Nanobody variants against BamE

The target is outer membrane protein assembly factor BamE from Flavobacterium: MKTKILILLIAFTFLSCKTNNSETDGKAKMTFEKAKWIEIKGGDYPYRDEMLSDLMESGILKTLHKQEVLELLGEPNRTDENFLFYTVSQQRLAFWPLHTKTLVIKFSGENTVEWVKIHE

The starting nanobody, numbered sequentially along its chain: EVQLVESGGGLVQPGGSLRLSCTTSTSRFIIYYMGWYRQAPGKQRELVASISHSGNPNYADSMKGRFTISRDNARNTVFLEMNNLTTEDTAVYYCNANNVLSPSSDNGYWGQGTQVTVSS

Predicted structure:
Amino acid sequence: MKTKILILLIAFTFLSCKTNNSETDGKAKMTFEKAKWIEIKGGDYPYRDEMLSDLMESGILKTLHKQEVLELLGEPNRTDENFLFYTVSQQRLAFWPLHTKTLVIKFSGENTVEWVKIHE
Amino acid sequence: EVQLVESGGGLVQPGGSLRLSCTTSTSRFIIYYMGWYRQAPGKQRELVASISHSGNPNYADSMKGRFTISRDNARNTVFLEMNNLTTEDTAVYYCNANNVLSPSSDNGYWGQGTQVTVSS
């Protein structure tokens, strides 16, 4: 049996630590946990990128109404009338953002999730 | 409001195996963390295994390697496969469902339990 070791994320790098049973691919996966999702350290979200595939691949977001998304993910970083934006990660040089990864959730006119996308 | 029905318990000899099932009544199974707990007579109820909405399992240390938890979202069912059973595994096994949107082990839904008896 192969023991997986979770590698600590570095805030300005992609999640390049791999944890899988067959050693083929991918980012490290962390099970979604609201407490870690909302955690902020130094203006950044240390765990969001690691949890993203768990959140996206489960299909849970597409089953929710807008209020339930807010209960699950907390306050968005930015809103528009039918959109919520959650900053997943941001790489900066001093004060200038160089690369931002964002979870974008679009709602229908009935406040149901229409689609979920990653923008980077 | 969520009903849980356990099945698959029974009498088994040491070294034997059982597969427990827990079917839920919810149309929204995907929003629940599912778990198996057990309670032996005179002891406190303890976690055996849990599985996230996305299928990521977690095991109590003493169960690791012998028990496997899984879920079938299409059938609203969680399973516990138990191998190499010993008399110390004799207990009532309870299914639990906890809402990911409002997580709490104290506020989750519980089944009535299924008896597992390991006896030589």
């Amino acid at each position: 049996m192969k023991t997986k070791i979770l590698i600590l994320l570095i805030a300005f790098t992609f999640l390049s630590c791999k944890t899988n049973n067959s050693e083929t691919d991918g980012k490290a996966k962390m099970t979604f946990e609201k407490a870690k999702w909302i955690e902020i350290k130094g203006g950044d979200y240390p765990y969001r990128d690691e949890m993203l595939s768990d959140l996206m691949e489960s299909g849970i977001l597409k089953t929710l109404h807008k209020q339930e998304v807010l209960e699950l993910l907390g306050e968005p970083n930015r809103t528009d009338e039918n959109f919520l934006f959650y900053t997943v990660s941001q790489q900066r040089l001093a004060f200038w953002p160089l690369h931002t990864k964002t979870l974008v959730i679009k709602f229908s006119g009935e406040n149901t999730v229409e689609w979920v996308k990653i923008h980077e | 409001e969520v009903q849980l029905v356990e099945s698959g318990g029974g009498l088994v000899q040491p070294g034997g195996s059982l597969r427990l099932s827990c079917t839920t009544s919810t149309s929204r199974f995907i929003i629940y963390y599912m778990g198996w707990y057990r309670q032996a007579p005179g002891k406190q109820r303890e976690l055996v295994a849990s599985i996230s909405h996305s299928g990521n399992p977690n095991y109590a240390d003493s169960m690791k390697g012998r028990f496997t938890i899984s879920r079938d979202n299409a059938r609203n069912t969680v399973f516990l496969e138990m191998n190499n059973l010993t008399t110390e595994d004799t207990a009532v096994y309870y299914c639990n469902a906890n809402n990911v949107l409002s997580p709490s082990s104290d506020n989750g839904y519980w089944g009535q339990g299924t008896q597992v008896t390991v006896s030589s």

All structures here are computed, and every verdict on binding comes from a prediction rather than a measurement.

1. What does Arg28Gly, in the binder's CDR1, do to the starting design, which serves as the first incumbent? Result: Predicted affinity decreases sharply. Arg28 forms a salt bridge with target Glu68 and a hydrogen bond to the backbone of target Thr63, both in helical parts of BamE. Glycine has no side chain to supply either, and the variant cannot be placed reliably on the target. The arginine looks like an anchor, and it stays.

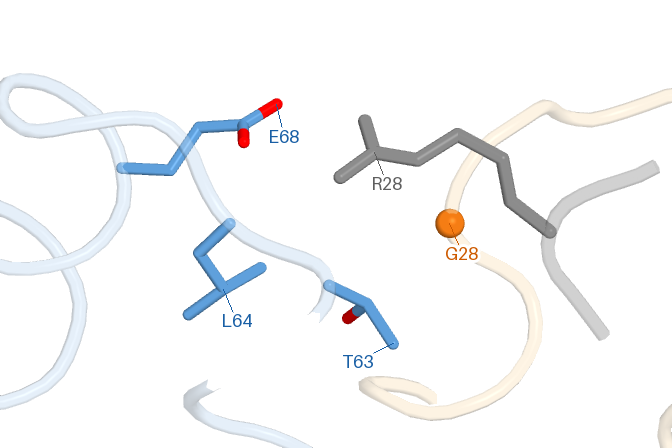
Arg28Gly beside target Thr63, Leu64 and Glu68, with the old side chain gray, the new one orange and target residues blue, as in all the close-ups. Dashes in these pictures mark polar contacts in a single prediction; the description keeps to bonds found in a majority of the models.

2. How does Leu101Asn, in CDR3, compare with the incumbent? Result: Predicted affinity decreases. Leu101 rests against target Leu64, Glu68 and Leu72, and with asparagine the binding position becomes uncertain. A polar amide is probably a poor partner for the target's leucines, since burying it sheds water without offering hydrogen bonds in return. Leu101 is retained.

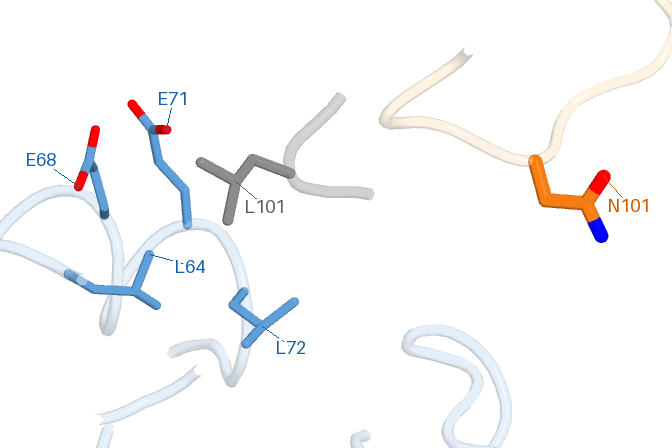
Leu101Asn overlaid on the earlier design's pose, with target Leu64, Glu68, Glu71 and Leu72.

3. What follows from His53Asn, in CDR2? Result: Predicted affinity increases, making this variant the incumbent. His53 lies against target Ile60, whereas the smaller asparagine only grazes target Ser58 and Ile60. These contacts do not explain the gain, though it suggests that histidine is not an ideal fit here.

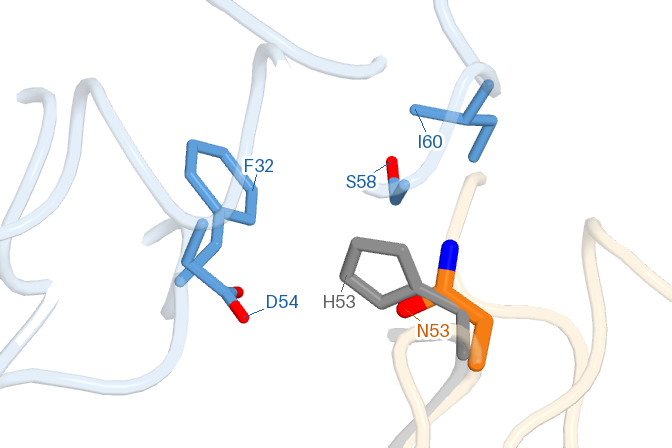
His53Asn with target Phe32, Asp54, Ser58 and Ile60.

4. With Asn53 in place, how does Tyr33Ser in CDR1 fare? Result: The swap increases predicted affinity and is carried forward. In the incumbent, Tyr33 hydrogen-bonds to the backbone of target Phe32, a loop residue, while serine makes no lasting contact with BamE. Elsewhere, binder Ile30 gains packing against target Ile60, and binder Val100 loses its packing against target Leu72. Removing the large ring may let CDR1 settle better onto Ile60, which would outweigh the lost contacts.

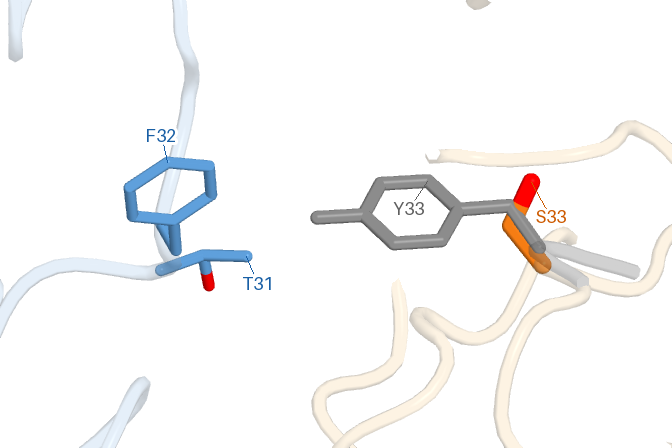
Tyr33Ser with target Thr31 and Phe32.

5. What is the effect of Ile31Thr, also in CDR1? Result: Predicted affinity decreases, so Ile31 stays. Threonine still meets target Ile60, as the isoleucine does, but neighbouring binder Ile30 loses its contact with that residue. Threonine keeps the branched shape while being shorter and more polar, so it probably gives this hydrophobic cluster less support.

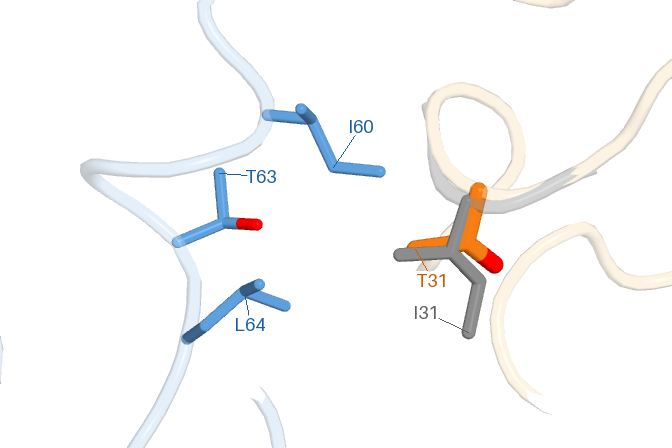
Ile31Thr with target Ile60, Thr63 and Leu64.

6. How does the incumbent respond to Arg28Ala in CDR1? Result: There is a large decrease in predicted affinity. A methyl group can replace neither the salt bridge to target Glu68 nor the hydrogen bond to the target Thr63 backbone, and no dependable pose emerges. Because alanine is less flexible than glycine, the earlier loss is unlikely to reflect a floppy loop alone. The incumbent stands.

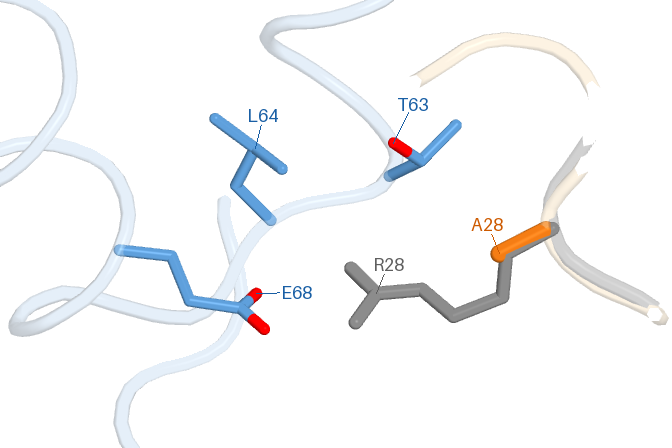
Arg28Ala overlaid on the earlier design's pose, with target Thr63, Leu64 and Glu68.

7. And Arg28Asn, at the same position? Result: Predicted affinity again decreases steeply, and Arg28 remains. Asparagine can donate hydrogen bonds, but it is short and neutral, and the model finds no convincing placement for the variant. Polarity alone seems insufficient: engaging target Glu68 and Thr63 together probably takes arginine's reach and positive charge.

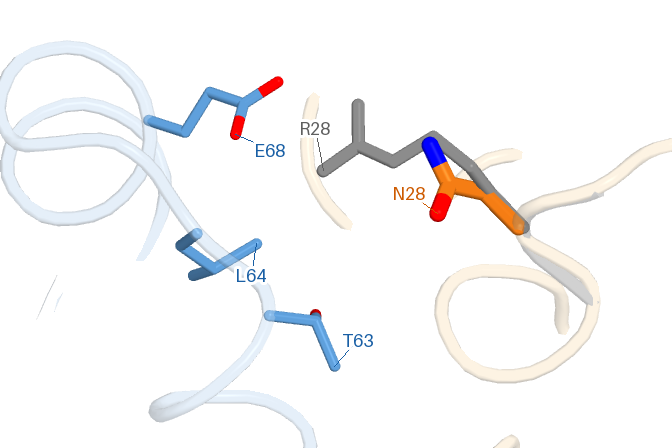
Arg28Asn overlaid on the earlier design's pose, with target Thr63, Leu64 and Glu68.

8. What does Val100Asn do in CDR3? Result: It greatly decreases predicted affinity and is discarded. Val100 makes only glancing contact with target Ile60 and Leu72, yet with asparagine the pose becomes uncertain. Such light contacts hardly account for so large a loss. The amide may be unwelcome beside these nonpolar residues, or valine may help shape the loop that presents binder Leu101.

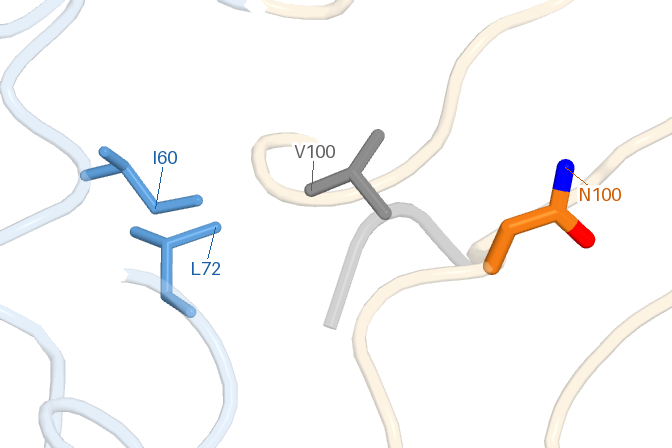
Val100Asn overlaid on the earlier design's pose, with target Ile60 and Leu72.

9. How does Ser52Lys, in CDR2, affect the design? Result: Predicted affinity decreases by a wide margin. Ser52 just brushes Thr31 in a target loop, and the lysine variant has no well-defined binding position. With so little contact to lose, the likelier cause is what lysine adds, a long, charged side chain where there may be little room. Serine is kept.

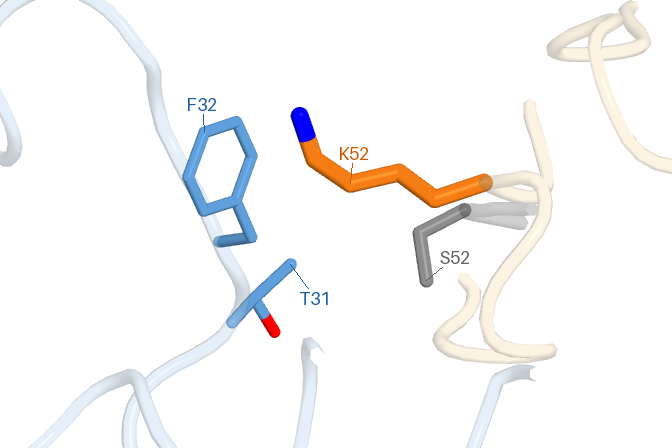
Ser52Lys with target Thr31 and Phe32.

10. What happens with Ile30Trp in CDR1? Result: A large decrease in predicted affinity leaves the incumbent in place. Ile30 nestles against target Gly59, Ile60 and Thr63, while the tryptophan variant cannot be positioned with confidence. Both side chains are hydrophobic, so shape is the probable issue. A target glycine allows a close approach, and a broad, rigid indole may prevent it.

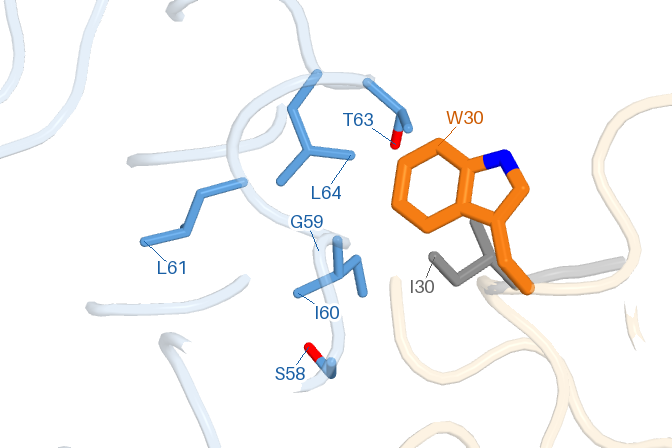
Ile30Trp overlaid on the earlier design's pose, with target Ser58, Gly59, Ile60, Leu61, Thr63 and Leu64.

11. How does Ser54Pro, in CDR2, compare? Result: Predicted affinity decreases markedly, and the swap is dropped. Binder Ser54 hydrogen-bonds to target Asp54 and lies against target Ser58, both helix residues. The proline variant yields no reliable pose. Proline has neither a hydroxyl nor a backbone NH to donate to the aspartate, and its ring may also distort CDR2.

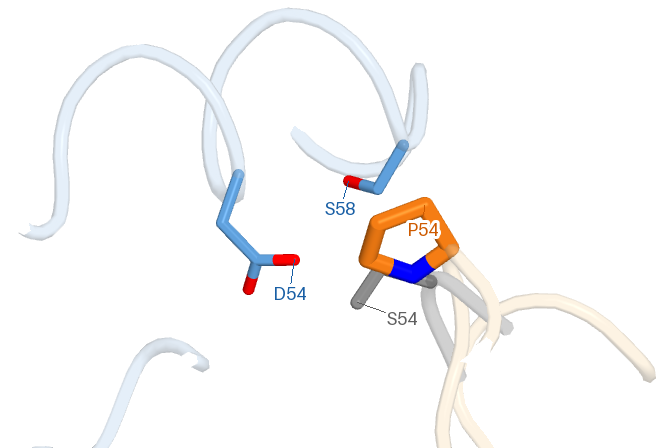
Ser54Pro overlaid on the earlier design's pose, with target Asp54 and Ser58.

12. What comes of Asn53Phe, in CDR2? Result: Predicted affinity increases, and this variant takes over as the incumbent. Where asparagine only skims target Ser58 and Ile60, phenylalanine presses against both and also reaches target Phe32. Its nonpolar ring appears to fill a largely hydrophobic space between a target loop and helix. Histidine also has a ring but ranks below asparagine, so the benefit may depend on phenylalanine's greater size and lack of polar atoms.

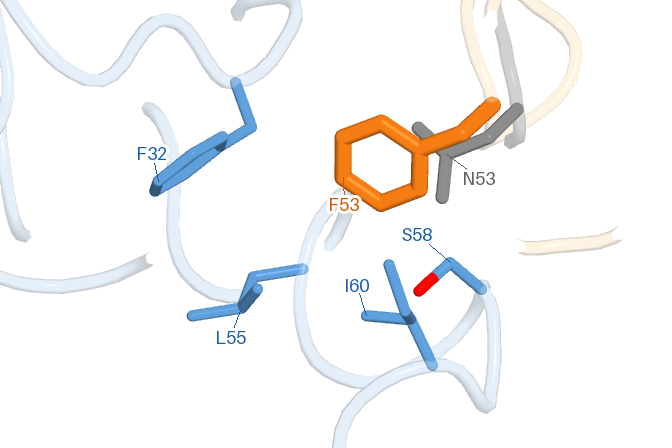
Asn53Phe with target Phe32, Leu55, Ser58 and Ile60.

13. With Phe53 carried forward, what does Ile31Ala do in CDR1? Result: The decrease in predicted affinity is large, and Ile31 is kept. The isoleucine sits against target Ile60, and cutting it back to a methyl group leaves the pose unresolved. Together with the milder loss for threonine, this suggests that the position needs enough nonpolar bulk to cover Ile60.

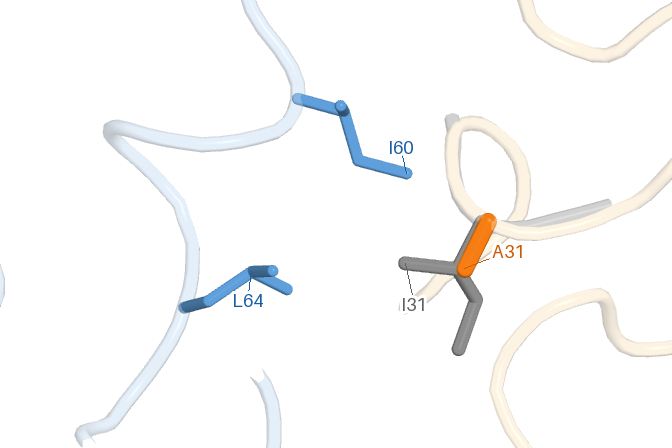
Ile31Ala with target Ile60 and Leu64.

14. How does Arg28Asn in CDR1 fare in the incumbent that carries Phe53? Result: Predicted affinity decreases sharply here too. Asn28 makes only faint contact with target Thr63, and both the backbone hydrogen bond and the salt bridge to target Glu68 are gone. The added packing in CDR2 apparently cannot compensate, so arginine stays.

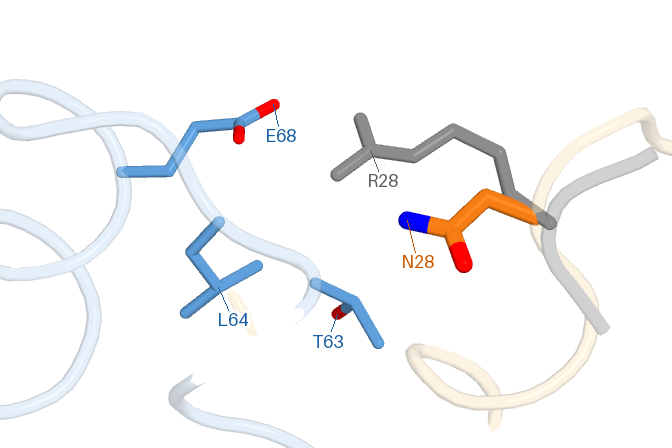
Arg28Asn with target Thr63, Leu64 and Glu68.

15. What is the effect of Ser52Thr in CDR2? Result: Predicted affinity is essentially unchanged, and the incumbent keeps Ser52. Threonine's extra methyl group turns a light touch on target Thr31 into real packing, without an evident benefit. Taken with the lysine variant, this suggests a position that accepts a small, neutral residue but contributes little itself.

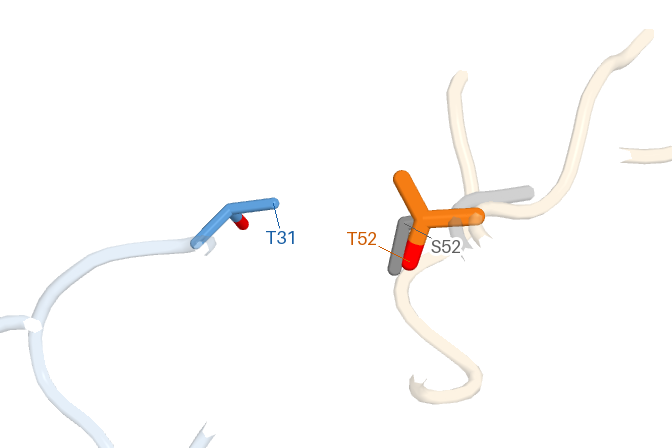
Ser52Thr with target Thr31.

16. What does Ile31Pro do to the incumbent's CDR1? Result: Predicted affinity decreases heavily, and the variant is set aside. Ile31's contact with target Ile60 gives way to an uncertain pose. Proline is nonpolar, but its ring folds back onto the backbone, limiting its reach and perhaps bending the loop. Like threonine and alanine, it probably covers Ile60 less well than isoleucine does.

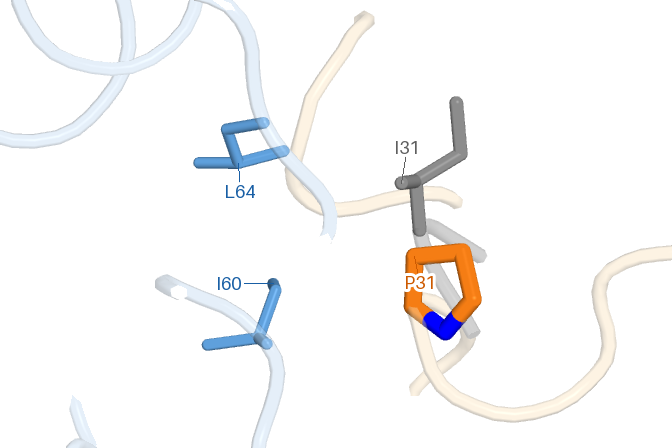
Ile31Pro with target Ile60 and Leu64.

17. How does Leu101Tyr, in CDR3, perform? Result: It brings a large decrease in predicted affinity, so leucine remains. Leu101 fits against target Leu64, Glu68 and Leu72, whereas the tyrosine variant has no trustworthy placement. A long, flat ring tipped with a hydroxyl may not fit this patch. With asparagine also unfavorable, the site seems to prefer a medium-sized aliphatic side chain.

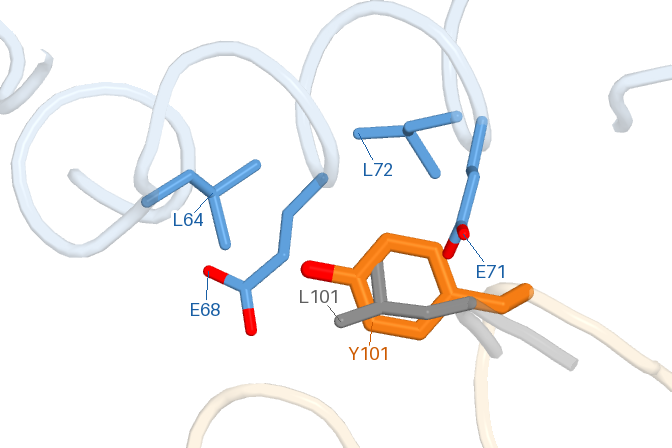
Leu101Tyr with target Leu64, Glu68, Glu71 and Leu72.

18. What follows from Ser54Thr in CDR2? Result: Predicted affinity decreases, and Ser54 is retained. Threonine preserves the hydrogen bond to target Asp54 and adds packing against target Asp54 and Ser58, but the binder shifts. Binder Phe53 picks up target Leu72 and loses target Ser58, binder Ile31 loses target Ile60, and binder Leu101 loses target Leu64. The extra methyl seems to buy local contact at the expense of hydrophobic packing elsewhere.

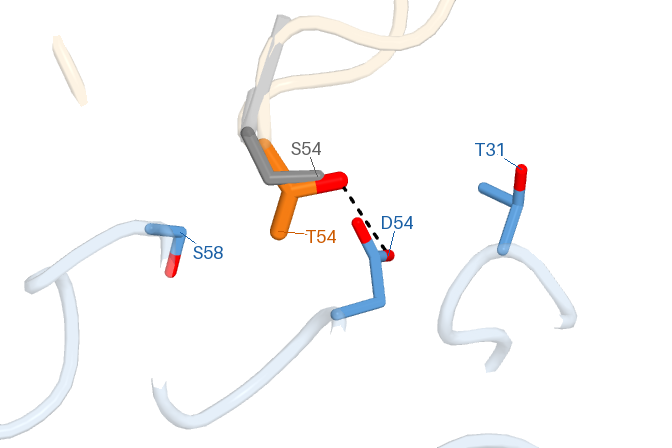
Ser54Thr with target Thr31, Asp54 and Ser58, the old binder overlaid on the new pose.

The best design overall is the incumbent from variant 12, which differs from the start by Tyr33Ser + His53Phe. Its interface is modelled with confidence, and its predicted affinity is far higher than the starting design's.

Its sequence is: EVQLVESGGGLVQPGGSLRLSCTTSTSRFIIYSMGWYRQAPGKQRELVASISFSGNPNYADSMKGRFTISRDNARNTVFLEMNNLTTEDTAVYYCNANNVLSPSSDNGYWGQGTQVTVSS

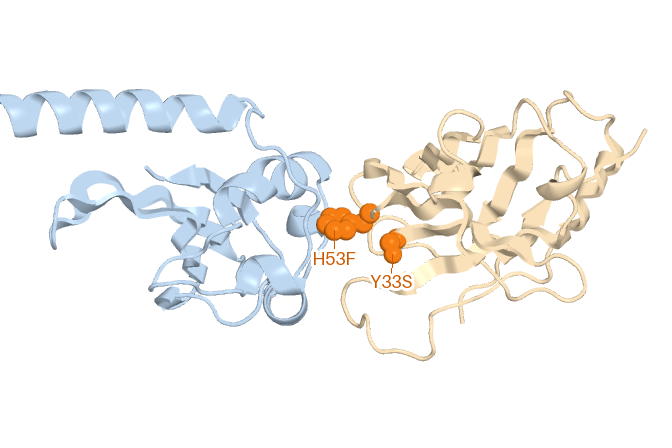
The whole final complex, with the target pale blue, the binder pale orange and the side chains that differ from the start shown as orange spheres.

The predictions favor a binder that covers BamE's hydrophobic patch with closely fitted side chains and adds polar anchors around it. Binder Ile30, Ile31 and Phe53 converge on target Ile60, with the nonpolar ring of Phe53 extending to target Phe32 and Ser58. Binder position 101 suits leucine, set against target Leu64, Glu68 and Leu72. Position 28 calls for arginine's length and charge to engage target Glu68 and the Thr63 backbone. Position 54 does best with serine, a small hydrogen-bond donor for target Asp54. Binder Asn56 also hydrogen-bonds to target Thr31 and Asp54, although no variant tests its importance.

Around these contacts, the predictions favor serine over tyrosine at binder position 33, serine or threonine at 52, and valine at 100. They disfavor short, neutral residues at 28, anything smaller than isoleucine at 31, large aromatics at 30 or 101, asparagine at 100 or 101, lysine at 52, and proline or threonine at 54.